# A minibinder for a histidine phosphatase family protein

The target is a histidine phosphatase family protein from an Anaerolineales bacterium.

Target sequence: MTQTVFLVRHGAPDKKGFTGRYDLPPGPPLSDEGREHAEATGQFLGAQGVTRLYHSPMARALQTSALIASELGLPSRQADEIIEQPRGELRDNLLQRVESFWEKRVLEQPDETVAAVSHGAPIEYFLQKLTGSDTDADGRKFLSGTPLGGVWRLERLEDASWHVTLAFDPSGIIQVA

Starting binder: QRRARRLTLEQKMEMIRQEIEVFRRARERRQERRRRGEGESEEEDAQQDLRYLIVLLDLIEMLL

The predicted pose of the binder on its target:
Amino acid sequence: MTQTVFLVRHGAPDKKGFTGRYDLPPGPPLSDEGREHAEATGQFLGAQGVTRLYHSPMARALQTSALIASELGLPSRQADEIIEQPRGELRDNLLQRVESFWEKRVLEQPDETVAAVSHGAPIEYFLQKLTGSDTDADGRKFLSGTPLGGVWRLERLEDASWHVTLAFDPSGIIQVA
Amino acid sequence: QRRARRLTLEQKMEMIRQEIEVFRRARERRQERRRRGEGESEEEDAQQDLRYLIVLLDLIEMLL
């Protein structure tokens, strides 16, 4: 009846010396700080009953998910639909592909507890669309940003709506407030 | 350590194979664009190959 999903932003990227475009694959890798984010986020997710783990094709998302996978003992799989928004992609096209992921990997798999590692824009625009709101259940604006390594918890309610909160921030700042 | 909390070697290898396939698909798309005259320079293609190779090597180090 209830279903829980976790949407995770990748850890901090290492942009030093990276010469490619940040918005196109592979993009920059995780920094050392980003690896710490991913390990902490994996430890948080380890208590949440995750049964499927997906990641964006971008290097920083793959590496975040690999560290989470090691913590969970659960392999990750690539999902092309949740890749970063490249320059020039229309919001409607972005939403269409993220909704395709949601339909296939979440709605059609109601017994799974899904965690998906993606990026700010795909996550935040999708959460606005899914809830019909600019804010989560605690009044936090989605477009104020997702912390690096941060975890949104989505719970399906009986009326088929979704209750959304920011459940984890590996920096610890939001947890203290 | 409980087995359910650790990736098996088979699972690690499957994640690595998945990334190899990502690399292959990315190269094929670039080669197809080049055949159409829409591609980047050979130097840019080589840089993209290097970026993906580094990603693969980092993944191997993280898992193994």
């Amino acid at each position: 009846m209830t279903q829980t999903v976790f949407l995770v932003r990748h850890g901090a990227p290492d942009k030093k010396g990276f010469t490619g475009r940040y918005d196109l694959p592979p993009g920059p890798p995780l920094s050392d700080e980003g690896r710490e984010h991913a390990e902490a986020t994996g430890q948080f997710l380890g208590a949440q009953g995750v049964t499927r783990l997906y990641h964006s094709p971008m290097a920083r998302a793959l590496q975040t998910s690999a560290l989470i996978a090691s913590e969970l003992g659960l392999p990750s799989r690539q999902a092309d639909e949740i890749i970063e928004q490249p320059r020039g992609e229309l919001r409607d096209n972005l939403l269409q592909r993220v909704e395709s992921f949601w339909e296939k990997r979440v709605l059609e798999q109601p017994d799974e507890t899904v965690a998906a590692v993606s990026h700010g824009a795909p996550i935040e625009y999708f959460l606005q669309k899914l809830t019909g709101s600019d804010t989560d259940a605690d009044g936090r604006k989605f477009l104020s940003g997702t912390p690096l390594g941060g975890v949104w918890r989505l719970e399906r309610l009986e009326d088929a709506s979704w209750h959304v909160t920011l459940a984890f921030d590996p920096s610890g700042i939001i947890q203290v407030a | 350590q409980r087995r359910a909390r650790r990736l098996t070697l088979e699972q690690k290898m499957e994640m690595i194979r998945q990334e190899i396939e990502v690399f292959r698909r990315a190269r094929e798309r670039r080669q197809e664009r080049r055949r159409r005259g829409e591609g980047e320079s050979e130097e840019e293609d080589a840089q993209q190959d290097l970026r993906y190779l580094i990603v693969l090597l980092d993944l191997i180090e993280m898992l193994l």

All structures and binding effects described here were computed, and none was measured.

## The binder's second helix

Trial 1 combined Q48N and D58N. Binder Gln48 hydrogen-bonded to the backbone of target Pro25, while Asp58 grazed target Pro29 and Gln63. The pair came out far behind the starting design in the prediction. The variant could not be placed reliably on the target, so no contacts explain why such conservative mutations cost so much.

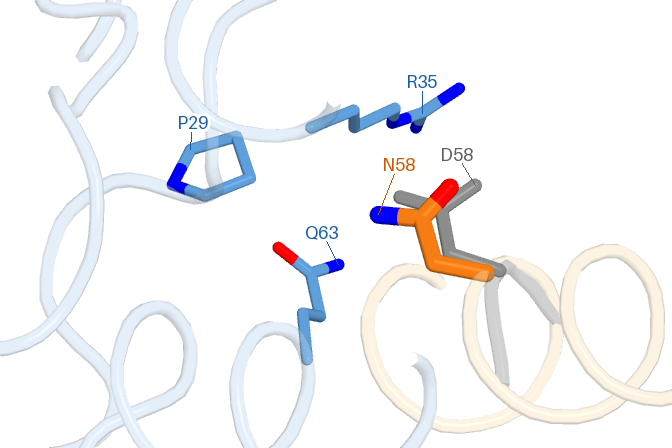
D58N near target Pro29, Arg35 and Gln63, overlaid on the earlier design's pose, with the old side chain gray, the new one orange and target residues blue. Each close-up shows one of several predicted models, with close polar atoms joined by dashes; the description keeps to bonds found in a majority of the models.

Trial 2 made D58M and M62V, replacing the binder's lightly engaged aspartate and a methionine that rested against target Gln63. Computed binding went down sharply, again without a trustworthy pose. Valine is shorter than methionine and less suited to a helix, which may have contributed.

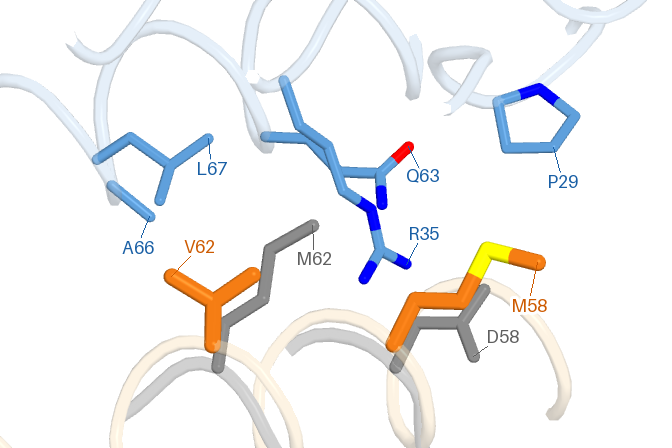
M62V and D58M near target Pro29, Arg35, Gln63, Ala66 and Leu67.

## Around target Gln78 and the middle of the interface

Trial 3 paired Q18E with A26H. Binder Gln18 lay against target Arg77 and Gln78, hydrogen-bonding to His55 and the Gln78 backbone; Ala26 had no consistent partner. The predicted effect was strongly positive, and this variant became the incumbent, the best design so far. Glu18 kept its Gln78 contacts but not the His55 bond, His26 brushed target Pro25, and binder Met15 gained target Ser76. A negative charge near Arg77 plausibly helped, although neither mutation was tested alone.

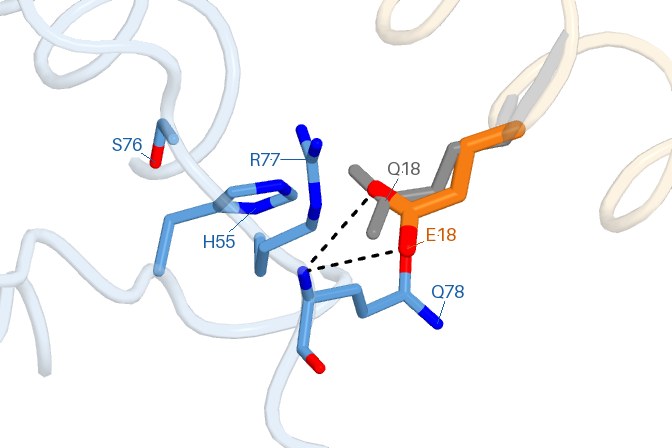
Q18E beside target His55, Ser76, Arg77 and Gln78.

Trial 4 introduced V22N and V55T. Binder Val22 only skimmed target Gln78, whereas Val55 sat against target Pro26 and Ala59. The variant ranked far worse than the incumbent. Asn22 formed a hydrogen bond to Gln78, but Thr55 lost Pro26. Threonine trades one of valine's methyl groups for a hydroxyl, probably a poor exchange in this nonpolar spot.

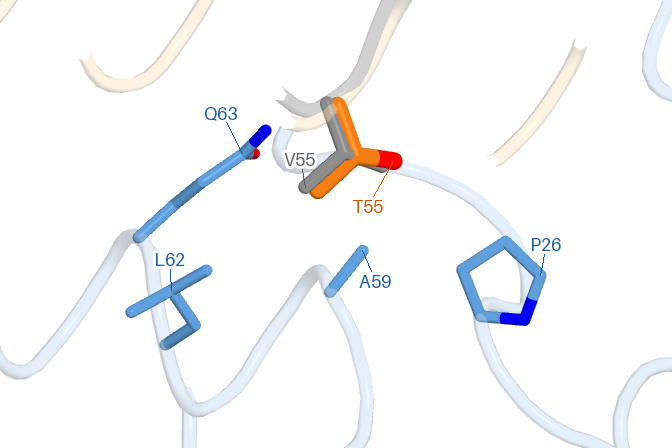
V55T among target Pro26, Ala59, Leu62 and Gln63.

Trial 5 took V22N, beside target Gln78, together with R29E, at a binder position with no lasting target contact. This pair came out ahead in the prediction, and both mutations were kept. Asn22 again hydrogen-bonded to Gln78, a likely benefit of matching amide with amide, while Glu29 stayed clear of the target. The comparison suggests that V55T was the liability in trial 4, though R29E may have had an effect of its own.

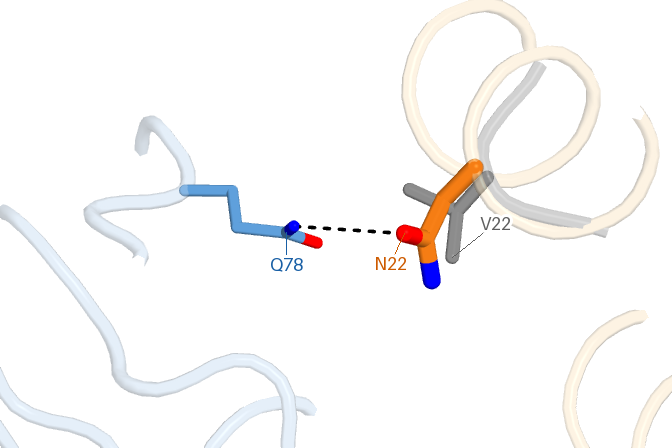
V22N beside target Gln78.

Trial 6 tested E19D and D58S. Binder Glu19 leaned on target Leu62, and Asp58 now hydrogen-bonded to target Gln63. Computed binding was essentially unchanged, so the incumbent stayed. The shorter Asp19 hardly reached Leu62, while Ser58 preserved the hydrogen bond, suggesting that position 58 need not be charged.

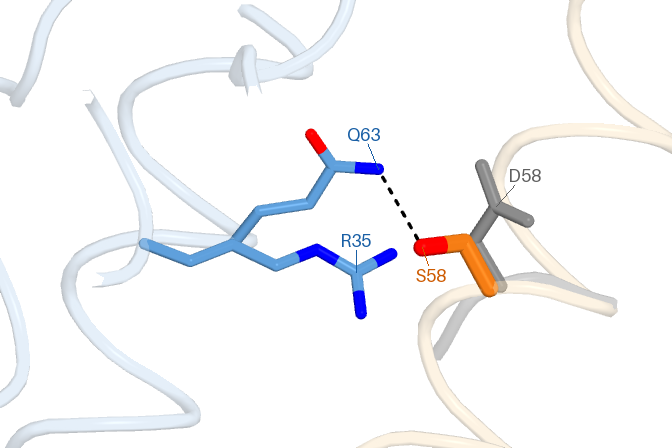
D58S near target Arg35 and Gln63.

## The target's Ala66–Ser76 patch and neighboring helix surface

Trial 7 made R6D and M15V. Binder Arg6 had only glancing contact with target Gly73, but Met15 spanned target Ala66, Ala69, Pro75 and Ser76. The mutations were predicted to destabilize the complex severely, and no dependable pose emerged. Valine may be too short to cover that patch, although the charge reversal could also have mattered.

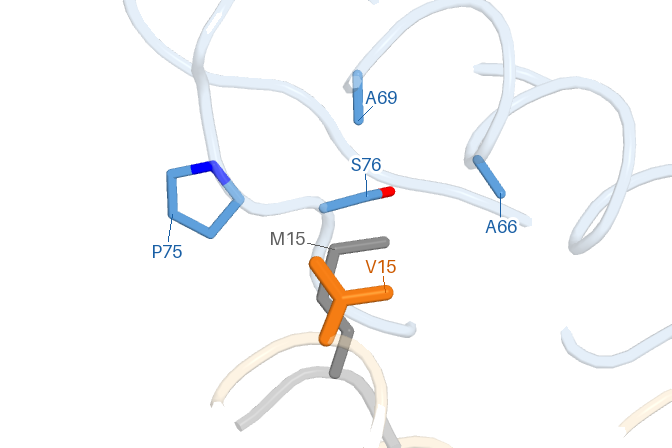
M15V near target Ala66, Ala69, Pro75 and Ser76.

Trial 8 changed the same binder methionine with M15I and added M62N, where Met62 now lay across target Arg35, Gln63 and Leu67. It ranked far worse, and its placement was uncertain. Isoleucine keeps hydrophobicity but branches near the backbone, and asparagine is short and polar, so perhaps neither could reproduce methionine's flexible nonpolar reach.

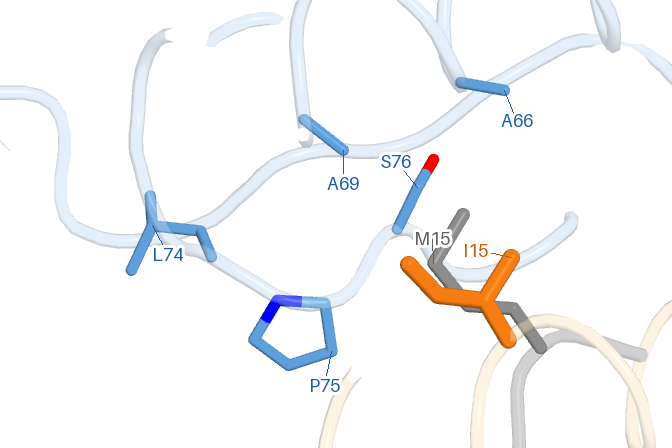
M15I near target Ala66, Ala69, Leu74, Pro75 and Ser76.

Trial 9 shortened two binder side chains with V55A and L63V. Val55 contacted target Pro26 and Ala59, and Leu63 lightly touched target Ala66 and Ser70. The predicted effect was large and negative. Ala55 merely brushed Pro26, Ala59 and Gln63, and Val63 lost Ser70, although binder Arg5 picked up target Leu72. As with threonine, weaker nonpolar packing at position 55 is a likely cause.

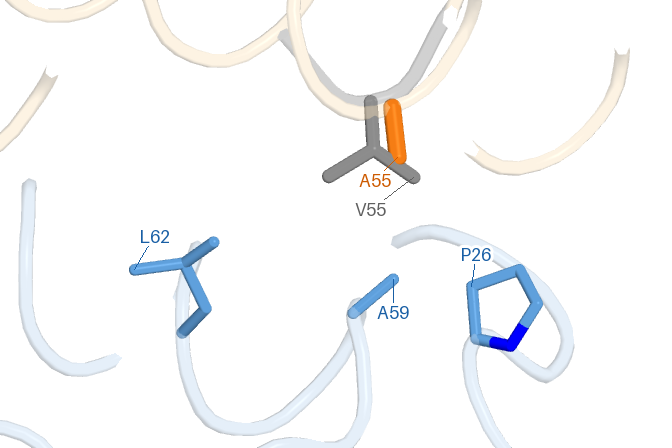
V55A near target Pro26, Ala59 and Leu62.

## The two ends of the interface

Trial 10 combined F23I and Q48T. Binder Phe23 had no regular target partner, and Gln48 still bonded to the backbone of target Pro25. Computed binding went up, making this the new incumbent. Ile23 remained away from the target, and Thr48 exchanged the hydrogen bond for a faint contact with target Pro26. These contacts do not explain the gain, but the bond was evidently dispensable here.

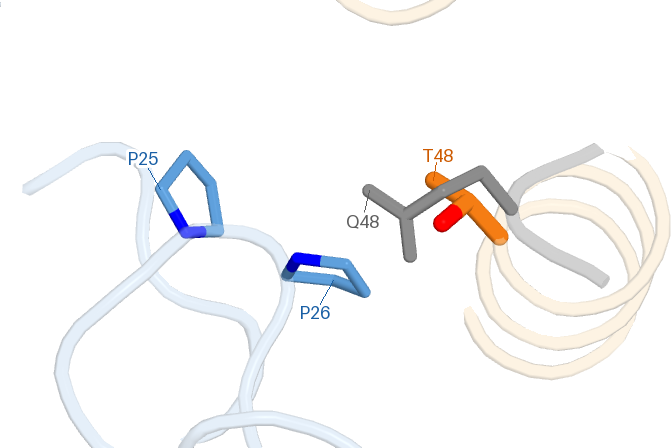
Q48T beside target Pro25 and Pro26.

Trial 11 tried L7M and Y52I. Binder Leu7 nestled against target Ala69, Ser70, Gly73, Leu74 and Pro75, while Tyr52 covered target Pro25 and Pro26. The variant fell far behind in the prediction. Met7 lost Ser70, and Ile52 lost Pro25. Aromatic rings stack well against proline, so removing the tyrosine may have been costly, but both sites changed at once.

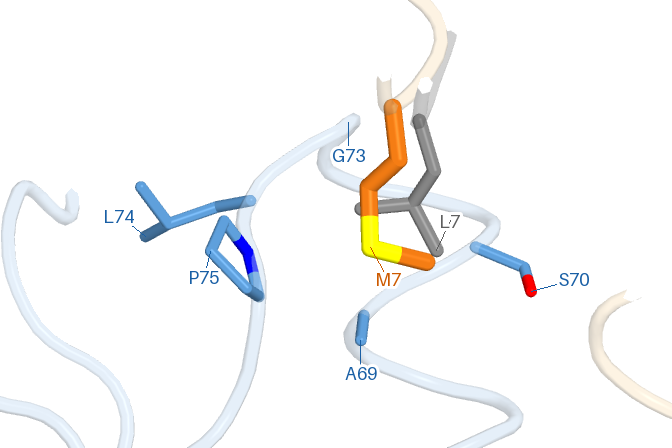
L7M among target Ala69, Ser70, Gly73, Leu74 and Pro75.

## Packing along the target's helix and proline-rich loop

Trial 12 paired M15F with L59Q. Binder Met15 occupied its patch between target Ala66 and Ser76, and Leu59 met target Leu62. The predicted effect was strongly negative. Phe15 kept Ala66 and Ser76 but lost Ala69 and Pro75, while Gln59 still reached Leu62. Binder Gln11 also lost target Pro75, and Glu18 lost target Gln78. The rigid ring may have displaced the first helix, and glutamine probably suited Leu62 less well.

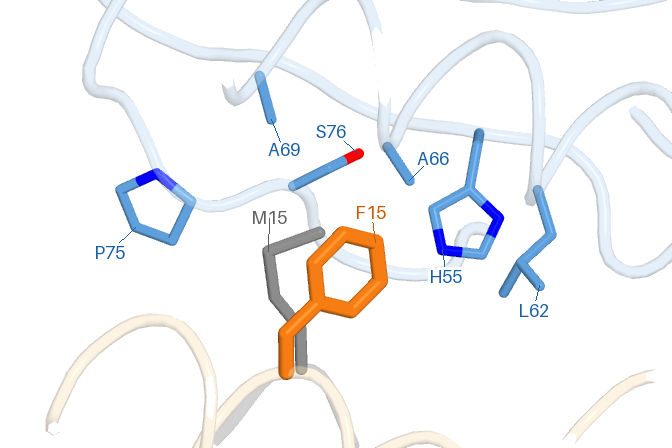
M15F near target His55, Leu62, Ala66, Ala69, Pro75 and Ser76.

Trial 13 made M15A at that same patch, along with R25K, where binder Arg25 grazed target Gln78 and Asp80. It ranked worse than the incumbent. Lys25 formed a salt bridge with Asp80, but Ala15 made no sustained contact, and binder Glu18 came away from target Arg77 and Gln78. Met15 therefore seems to help seat its whole helix, a role the new salt bridge apparently could not replace.

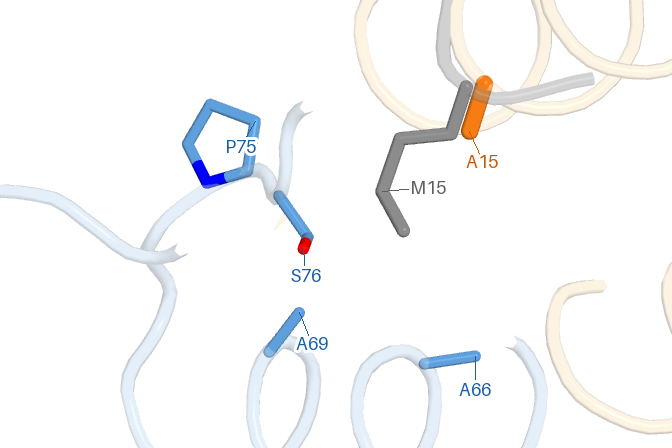
M15A near target Ala66, Ala69, Pro75 and Ser76.

Trial 14 joined Y52I with D58P. Binder Tyr52 lay over target Pro25 and Pro26, and Asp58 was in marginal contact with target Pro29, Arg35 and Gln63. Computed binding dropped steeply, and the model found no convincing arrangement. Proline may have disrupted the second helix, compounding the loss of the aromatic ring.

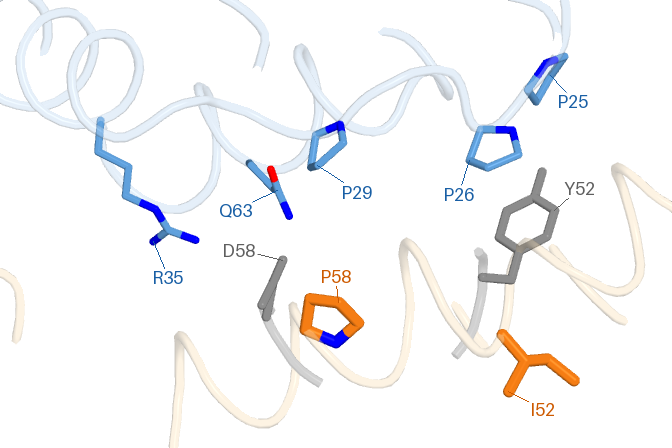
Y52I and D58P near target Pro25, Pro26, Pro29, Arg35 and Gln63.

Trial 15 introduced L7K and L59F, replacing the binder leucines that faced the target's Ala69–Pro75 stretch and Leu62, respectively. The pair was predicted to destabilize the complex greatly, leaving the pose unresolved. Lysine would bring charge into a largely nonpolar site, and phenylalanine might crowd Leu62; either could be responsible.

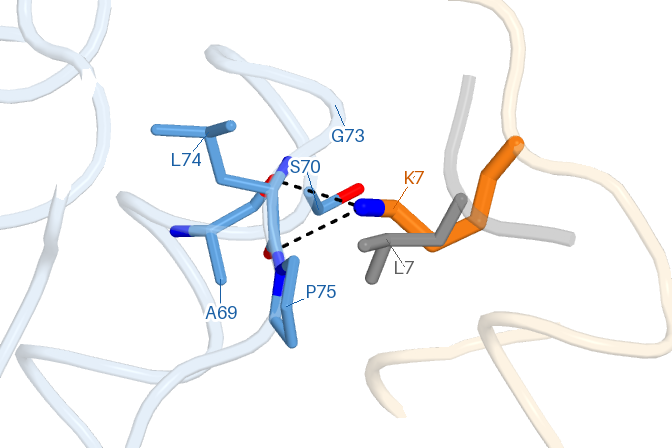
L7K near target Ala69, Ser70, Gly73, Leu74 and Pro75.

## What the target wants from a binder

The best design was the incumbent from trial 10, carrying Q18E, V22N, F23I, A26H, R29E and Q48T. It ranked far better than the start and had a confidently predicted interface.

Final binder: QRRARRLTLEQKMEMIREEIENIRRHREERQERRRRGEGESEEEDAQTDLRYLIVLLDLIEMLL

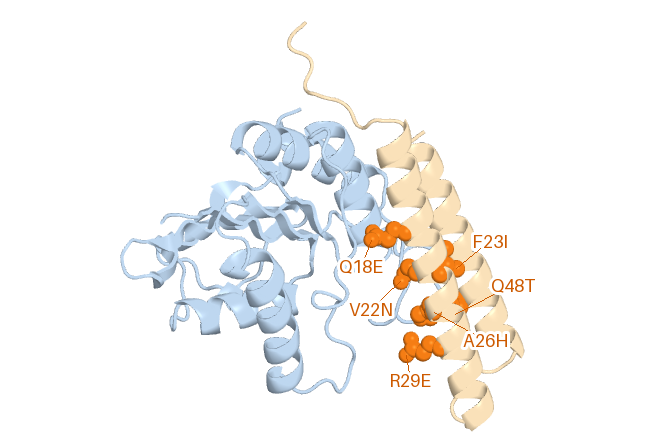
The final complex, with the target pale blue, the binder pale orange and side chains that differ from the start as orange spheres.

The predictions favor closely fitted nonpolar side chains along the target's Ala59–Pro75 surface: leucine at binder positions 7 and 59, flexible methionine at 15 and 62, and valine at 55. At the target's proline-rich loop, they favor aromatic Tyr52 over Pro25 and Pro26. Binder Arg51, never varied, also contacted target Phe18 and Pro26 and hydrogen-bonded to Thr19.

Polar side chains were favored along the target's Arg77–Gln78 edge. In the final model, binder Glu18 formed a salt bridge with Arg77 and bonded to the Gln78 backbone, Asn22 bonded to Gln78, and His26 rested against target Pro25.

Because mutations always came in pairs, individual preferences remain inferences. The predictions nonetheless argue against short, branched or aromatic replacements for binder Met15, smaller or more polar residues at 55 and 62, removing the ring at 52, charge at 7, and proline within the second helix.